Side-chain swaps in an antibody Fv modelled against a DUF3630 protein

A helical glutamate, ringed by polar side chains from the antibody's heavy chain, marks the site on the DUF3630 domain-containing protein of Pseudoalteromonas phenolica. Other acidic residues and a hydrophobic patch lie beside it.

Target sequence: MTQITFNTEFKFLQIAPDFFPEADEFSFWGQIFLNHNTISILETSEGADRHQIRFCWQGQNFNLNFEHYSDSLWISSEGIEAELLLEPLQLFLLSTFS

Starting Fv: VH: EVQLLESGPGLVKPSQTLSLTCTVSGGSLSSSSLYVSWIRQHPGKGLEWIGYISYSGSTDYNPSLKSRVAMSVDTSKNQFSLTLSSVTAADTAVYYCARERLSLRILDIWGQGTLVTVSS VL: DIQMTQSPSSLSASVGDRVTIACRASQSINKNVNWYQQKPGKAPKLLIYAANLLESGVPSRFSGSGSGTDFTLTISSVRPEDFATYFCQQILSTPYTFGQGTKVDIK

The predicted pose of the binder on its target:
Amino acid sequence: MTQITFNTEFKFLQIAPDFFPEADEFSFWGQIFLNHNTISILETSEGADRHQIRFCWQGQNFNLNFEHYSDSLWISSEGIEAELLLEPLQLFLLSTFS
Amino acid sequence: EVQLLESGPGLVKPSQTLSLTCTVSGGSLSSSSLYVSWIRQHPGKGLEWIGYISYSGSTDYNPSLKSRVAMSVDTSKNQFSLTLSSVTAADTAVYYCARERLSLRILDIWGQGTLVTVSS
Amino acid sequence: DIQMTQSPSSLSASVGDRVTIACRASQSINKNVNWYQQKPGKAPKLLIYAANLLESGVPSRFSGSGSGTDFTLTISSVRPEDFATYFCQQILSTPYTFGQGTKVDIK
């Protein structure tokens, strides 16, 4: 069961999947994770150690970030309006797991 | 490029144990996301998932077969094994092994399959 | 166990026809559905995952849709090489059950 935790201090969503994707799986994993009618994937960026999928939800932009060395997965927001949507986004994503 | 190949006897007598081996080549078995699934196909019944096994030996079996099935891995030979005990004619099928990418939940690479016939 | 029911069991189509295959789950599975193509004498091949995401190398004439209990596979303009049997599979929970298959014959 994938877990999503809202970090109130630094304003991001920490994501902990049951099976952490390998570096060559992150793009596919992210497309599956974000595969909802209300989410639009805008672009992807791939580096040696960090991958990012930029997406839109409810009119605001976010980034799904993957860092391989630390096995870290998190969603960050783009701007203050998006930041206010992080907790609603958490609840939406969690509701799709059942 | 990863390839899977099933092997084993094509004919098994009723009440005996069916034993199959899946040999994995062209890749590393040390990936933490590597699982091998076994699937069988009966004539006219379609596909049935038997279970999966990880490189570390963790397993999950179809409850309908759990009392008769066992899986194991030999990492020195890159081989995954399936046994099915107390076979009947109902176990006649083509048996496949497939790579499961568990983080993605897909069976993306399949072996060619091997027919096992249970007959006296 | 989650049951997957496909319809139709078989169909015939002419080259260029639009073909639609349905798959229904016995309970809501969100988008946890894969589709496979199997040609005679061959192993199944993954076409679509997560209900509507196309596997690499699969022609764009194939598409998937649906969420919840009702899913479809569509071939927008069928070609001779699409003669095969198609299976849906639920991946929400073990055992990962398959539909009974739909055989597509080209006229």

All structures and binding outcomes here are computed, not measured. Binder residues carry the prefix HC (heavy chain) or LC (light chain), and unprefixed residues belong to the target. Numbering is sequential along each chain. Each swap is made on the baseline, the best design so far.

Trial 1. HC S33T adds a methyl group to a CDR-H1 serine that hydrogen-bonds to Glu25, the ringed glutamate. With this swap, the Fv is predicted to bind more loosely. No reliable pose emerges, so crowding by the branched side chain is only a possibility.

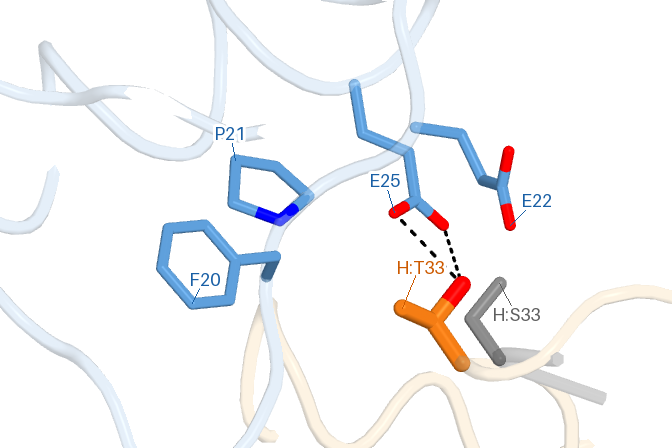
HC S33T, with the old side chain gray, the new one orange, and target Phe20, Pro21, Glu22 and Glu25 blue. The close-ups each come from a single predicted structure, whose polar contacts are dashed; some don't hold up in repeat predictions, and the text doesn't count them.

Trial 2. LC Y49R replaces a framework tyrosine resting on Ile32. The model reports greatly impaired binding. The variant cannot be placed with confidence, but a charged group is plausibly a poor substitute for an aromatic ring against isoleucine.

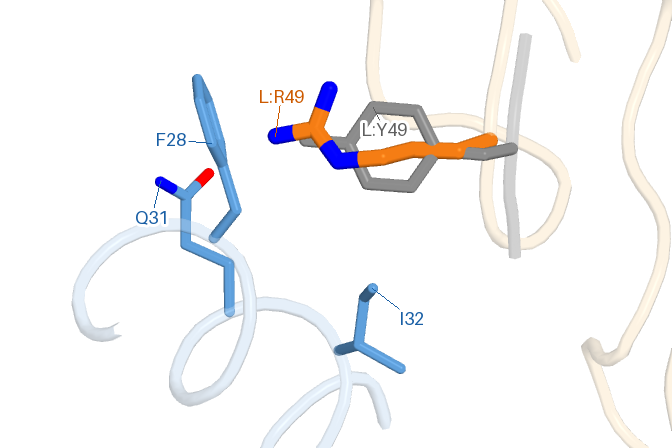
LC Y49R near target Phe28, Gln31 and Ile32.

Trial 3. LC N30F changes a CDR-L1 asparagine that hydrogen-bonds to the Thr96 backbone. Relative to the baseline, it lowers predicted affinity. The new geometry is uncertain, though the ring's inability to make that bond is a likely cause.

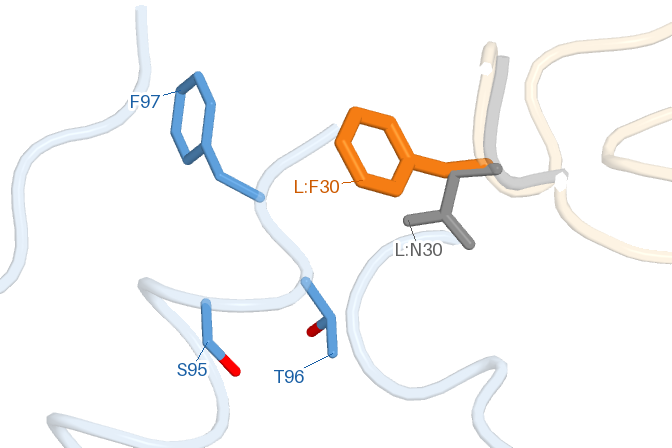
LC N30F beside target Ser95, Thr96 and Phe97.

Trial 4. LC L53F enlarges a CDR-L2 leucine lying against Gln31, Ile32 and Asn35. Against the baseline, it likely loses heavily on predicted binding. No dependable pose results; the rigid ring may not fit where leucine meets the helix.

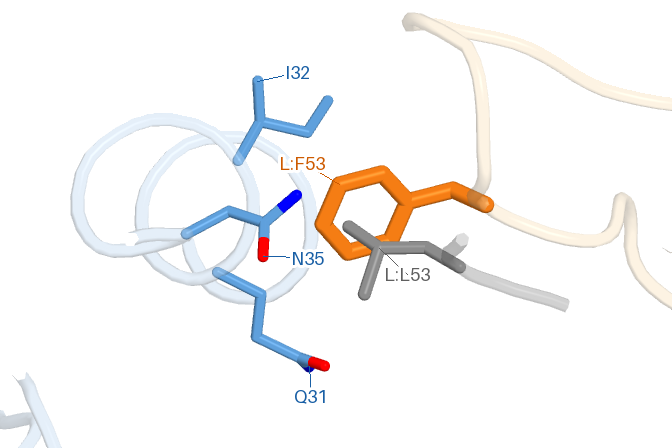
LC L53F with target Gln31, Ile32 and Asn35.

Trial 5. HC S103D alters a CDR-H3 serine that touches Phe19 and Pro21 and hydrogen-bonds to Glu25. When it is introduced, the modelled complex is much weaker. Its contacts are unresolved, but aspartate would probably repel Glu25 and bury a charge beside nonpolar rings.

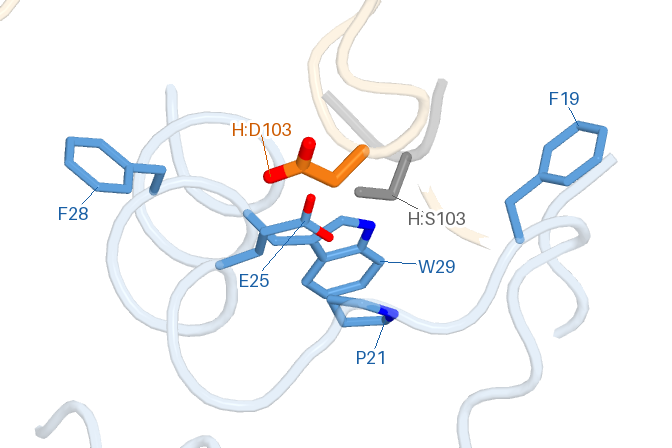
HC S103D laid onto the earlier pose, with target Phe19, Pro21, Glu25, Phe28 and Trp29.

Trial 6. HC S32R replaces a CDR-H1 serine hydrogen-bonded to Glu22. So edited, the Fv is expected to bind more strongly, and it becomes the baseline. The arginine forms salt bridges with Glu22 and Asp71, while its backbone hydrogen-bonds to Glu22. A long, positive side chain apparently suits this acidic pair.

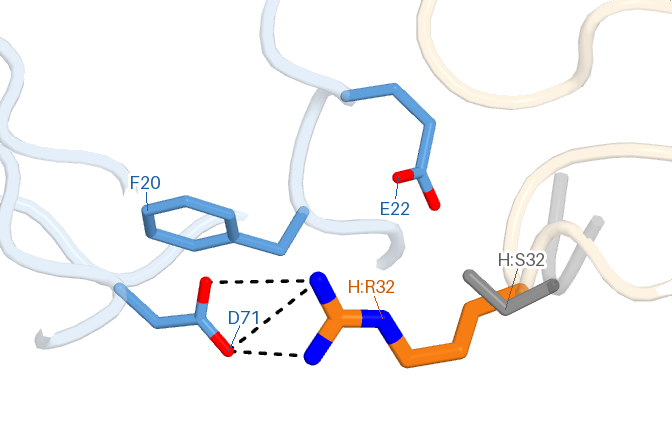
HC S32R near target Phe20, Glu22 and Asp71.

Trial 7. HC L102F changes a CDR-H3 leucine that leans on Phe19. With this swap, the Fv is predicted to bind far more loosely. The model settles on no clear pose. Although aromatic rings can stack, this position may lack room for a broad, rigid one.

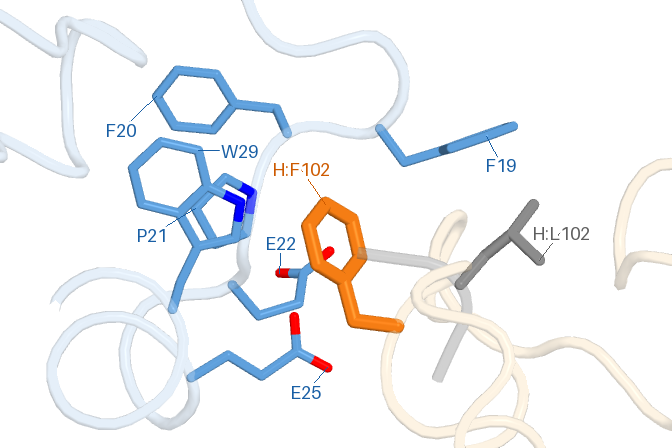
HC L102F laid onto the earlier pose, with target residues including Phe19, Pro21 and Trp29.

Trial 8. LC K31D reverses the charge of a CDR-L1 lysine that hydrogen-bonds to the Asn35 backbone. Model output indicates severely impaired binding. No trustworthy structure is available, but aspartate is shorter, cannot donate a side-chain hydrogen bond, and may be disfavored by an acidic target.

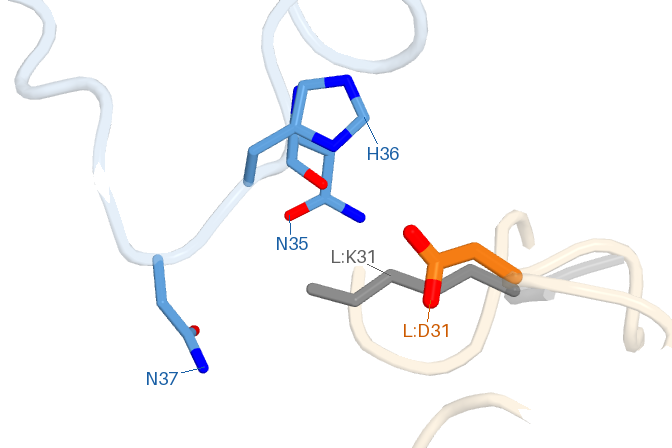
LC K31D laid onto the earlier pose, beside target Asn35, His36 and Asn37.

Trial 9. HC S31G removes a CDR-H1 side chain at a position that touches and hydrogen-bonds to Glu22. The swap raises predicted affinity and joins HC S32R in the baseline. Glycine only grazes Glu22, and HC Arg32 loses its salt bridge to that residue. However, HC Ser33 now bonds to Glu22 through both backbone and side chain, and HC Leu34 rests against it. Glycine probably lets the loop resettle around the glutamate.

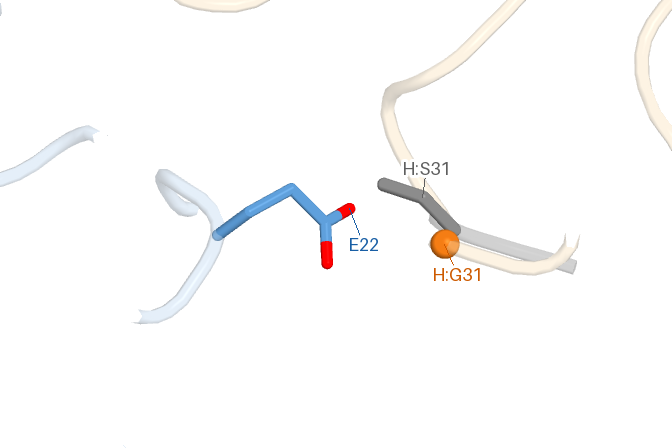
HC S31G beside target Glu22.

Trial 10. HC R101K replaces a CDR-H3 arginine that lies against Glu25 and forms salt bridges with it and Asp24. Against the baseline, it likely loses by a wide margin in computed binding. Lysine scarcely reaches Glu25, and HC Ser33 and HC Leu34 lose their Glu22 contacts. Charge alone seems insufficient without the reach and breadth of the guanidinium group.

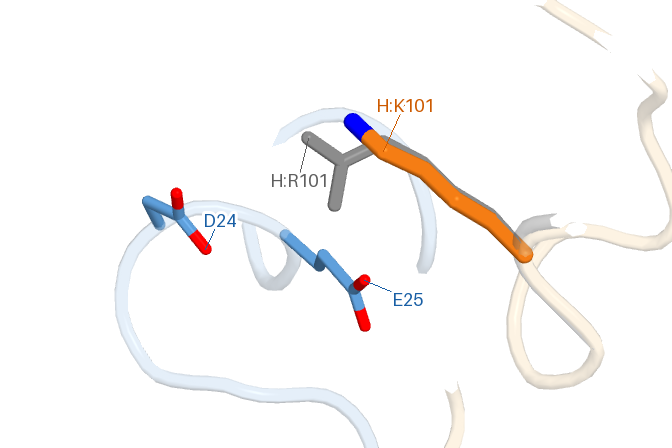
HC R101K with target Asp24 and Glu25.

Trial 11. LC N52Y changes a CDR-L2 asparagine hydrogen-bonded to Asn35. With tyrosine in place, the predicted complex is much weaker. The new residue keeps a hydrogen bond and presses against Asn35, while LC Leu53 loses its contact there. Displacement of that neighbor may contribute, but the contacts do not explain so large a loss.

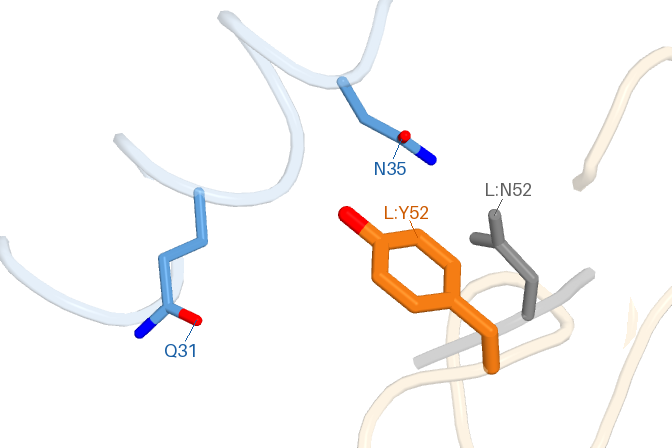
LC N52Y near target Gln31 and Asn35.

Trial 12. HC S33I replaces the serine whose backbone and hydroxyl now hold Glu22. The edited Fv is expected to bind far less strongly. Isoleucine hardly meets Glu22, HC Arg32 loses its bonds to Glu22 and Asp71, and HC Leu34 leaves Glu22. A branched, nonpolar group here appears to dislodge the surrounding loop.

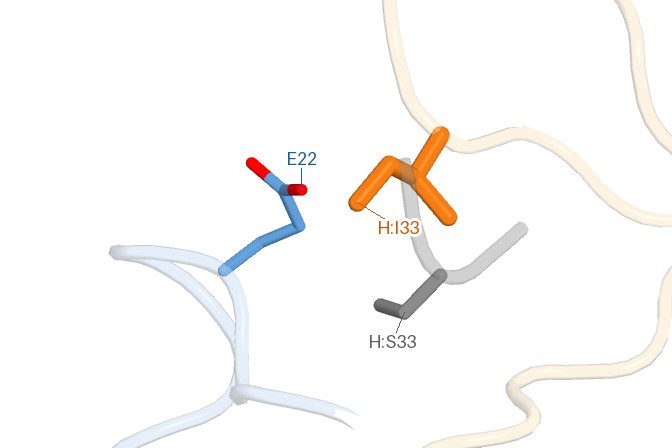
HC S33I near target Glu22, with the old binder laid onto the new pose.

Trial 13. LC N30E puts an acid in place of the asparagine bonded to the Thr96 backbone. The variant is predicted to bind about as before and is not carried forward. Glutamate instead contacts Ser98, hydrogen-bonding to its backbone and side chain. One polar attachment seems to replace another, an option phenylalanine lacks.

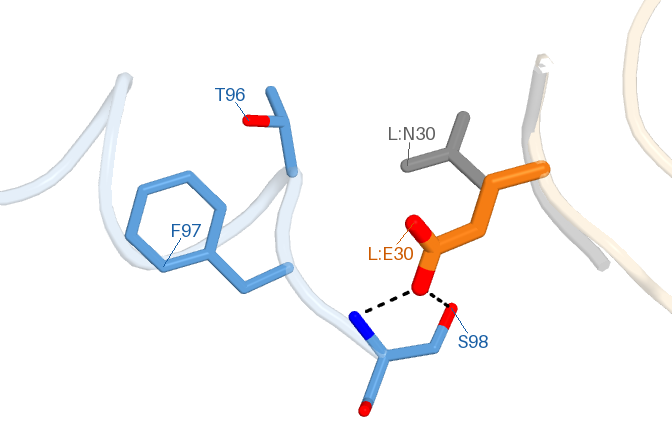
LC N30E with target Thr96, Phe97 and Ser98.

Trial 14. HC S33R exchanges the serine bonded to Glu22 for a long, basic residue. The model returns impaired binding. The arginine lies against Glu22, forms salt bridges with Glu22 and Asp71, and hydrogen-bonds to the Phe20 backbone. Meanwhile HC Arg32 loses Asp71 and HC Leu34 loses Glu22, so the gains seem to come at the neighbors' expense. With threonine and isoleucine, this suggests that the position prefers a small residue.

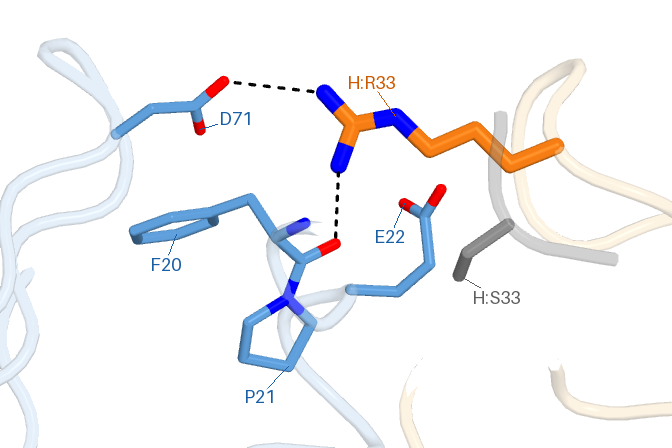
HC S33R near target Phe20, Pro21, Glu22 and Asp71, with the old binder laid onto the new pose.

Trial 15. HC G31T adds a side chain where glycine just brushes Glu22. Computed affinity falls below the baseline. Threonine rests on Glu22, but the contacts of HC Ser33 and HC Leu34 with that residue disappear. As with the original serine, a direct contact here appears to exclude a better arrangement further along the loop.

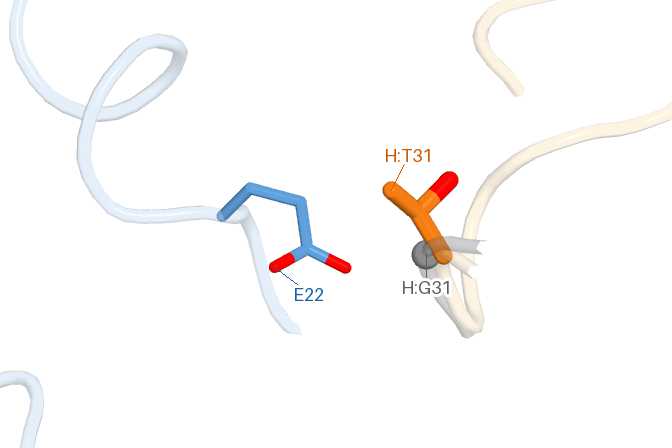
HC G31T beside target Glu22.

Trial 16. HC R101H changes the arginine that pairs with Asp24 and Glu25. It likely loses to the baseline on modelled binding. Histidine touches and hydrogen-bonds to Glu25, and HC Ser33 gains a bond there, but the salt bridges vanish and HC Leu34 loses Glu22. The hydrogen bonds may explain why this shorter, mostly neutral residue costs less than lysine.

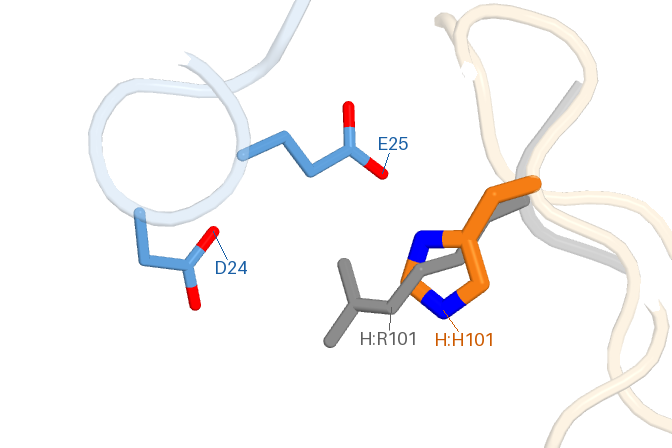
HC R101H with target Asp24 and Glu25.

Trial 17. HC R32N replaces the arginine that pairs with Asp71 and bonds through its backbone to Glu22. When asparagine is introduced, the predicted complex is weaker. The backbone bond survives while the salt bridge does not, suggesting that reaching Asp71 is arginine's main contribution.

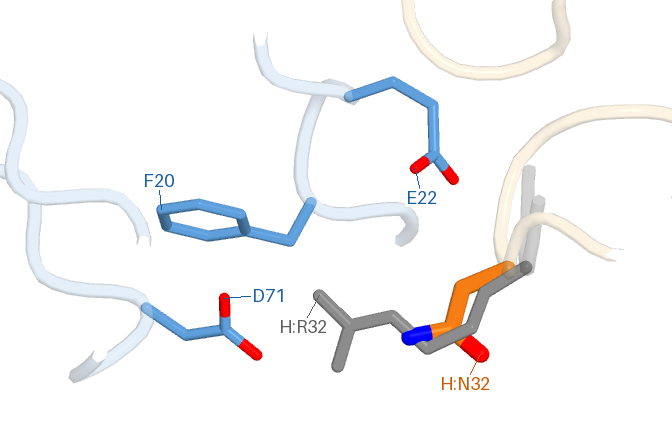
HC R32N near target Phe20, Glu22 and Asp71.

Trial 18. HC L102M substitutes an unbranched side chain for the leucine against Phe19. The resulting Fv is expected to bind more strongly, and the swap is kept. Methionine retains the Phe19 contact, and HC Ser33 and HC Tyr35 now touch that residue too. Its flexibility probably permits a closer fit than leucine or phenylalanine allows.

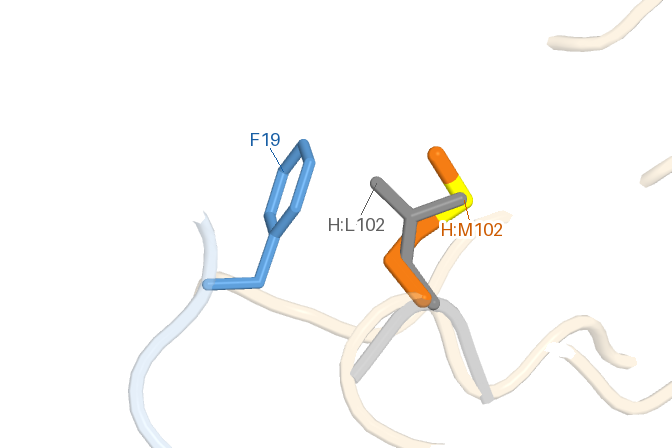
HC L102M beside target Phe19.

The best design combines HC S31G, HC S32R and HC L102M. It is predicted to bind far better than the starting Fv, with a confidently modelled interface.

Final Fv: VH: EVQLLESGPGLVKPSQTLSLTCTVSGGSLSGRSLYVSWIRQHPGKGLEWIGYISYSGSTDYNPSLKSRVAMSVDTSKNQFSLTLSSVTAADTAVYYCARERMSLRILDIWGQGTLVTVSS VL: DIQMTQSPSSLSASVGDRVTIACRASQSINKNVNWYQQKPGKAPKLLIYAANLLESGVPSRFSGSGSGTDFTLTISSVRPEDFATYFCQQILSTPYTFGQGTKVDIK

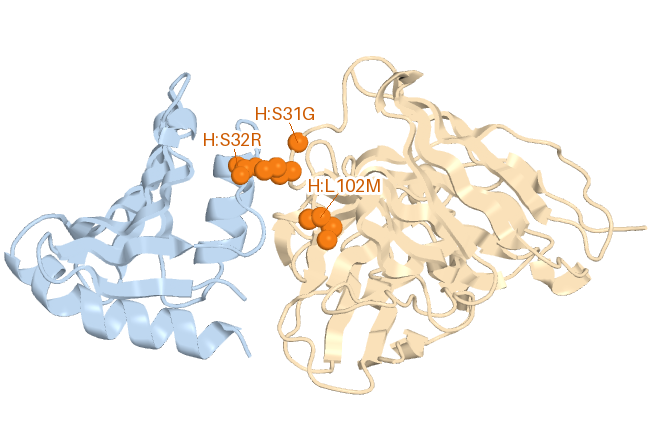
The final complex, with the target pale blue, the binder pale orange, and side chains that differ from the start as orange spheres.

The predictions favor a binder that meets the target's acids with well-placed arginines: HC Arg32 for Asp71, and HC Arg101 for Asp24 and Glu25. Around Glu22 they favor small residues, HC Gly31 and HC Ser33, which seem to let the backbone and HC Leu34 approach. Phe19 is best served by flexible, nonpolar HC Met102, beside a small, neutral HC Ser103. HC Leu104 covers Phe28, Trp29 and Ile32, although no swap tests it.

On the light chain, the predictions favor LC Tyr49 and LC Leu53 against Ile32, and LC Lys31 and LC Asn52 as hydrogen-bond partners for Asn35, while LC position 30 accepts either asparagine or glutamate. They disfavor new aromatic rings at HC 102 and LC 30, 52 and 53, aspartate at HC 103 or LC 31, and arginine at LC 49. They also disfavor shortening either key arginine, or enlarging HC 31 or HC 33, even when the larger residue makes contacts of its own.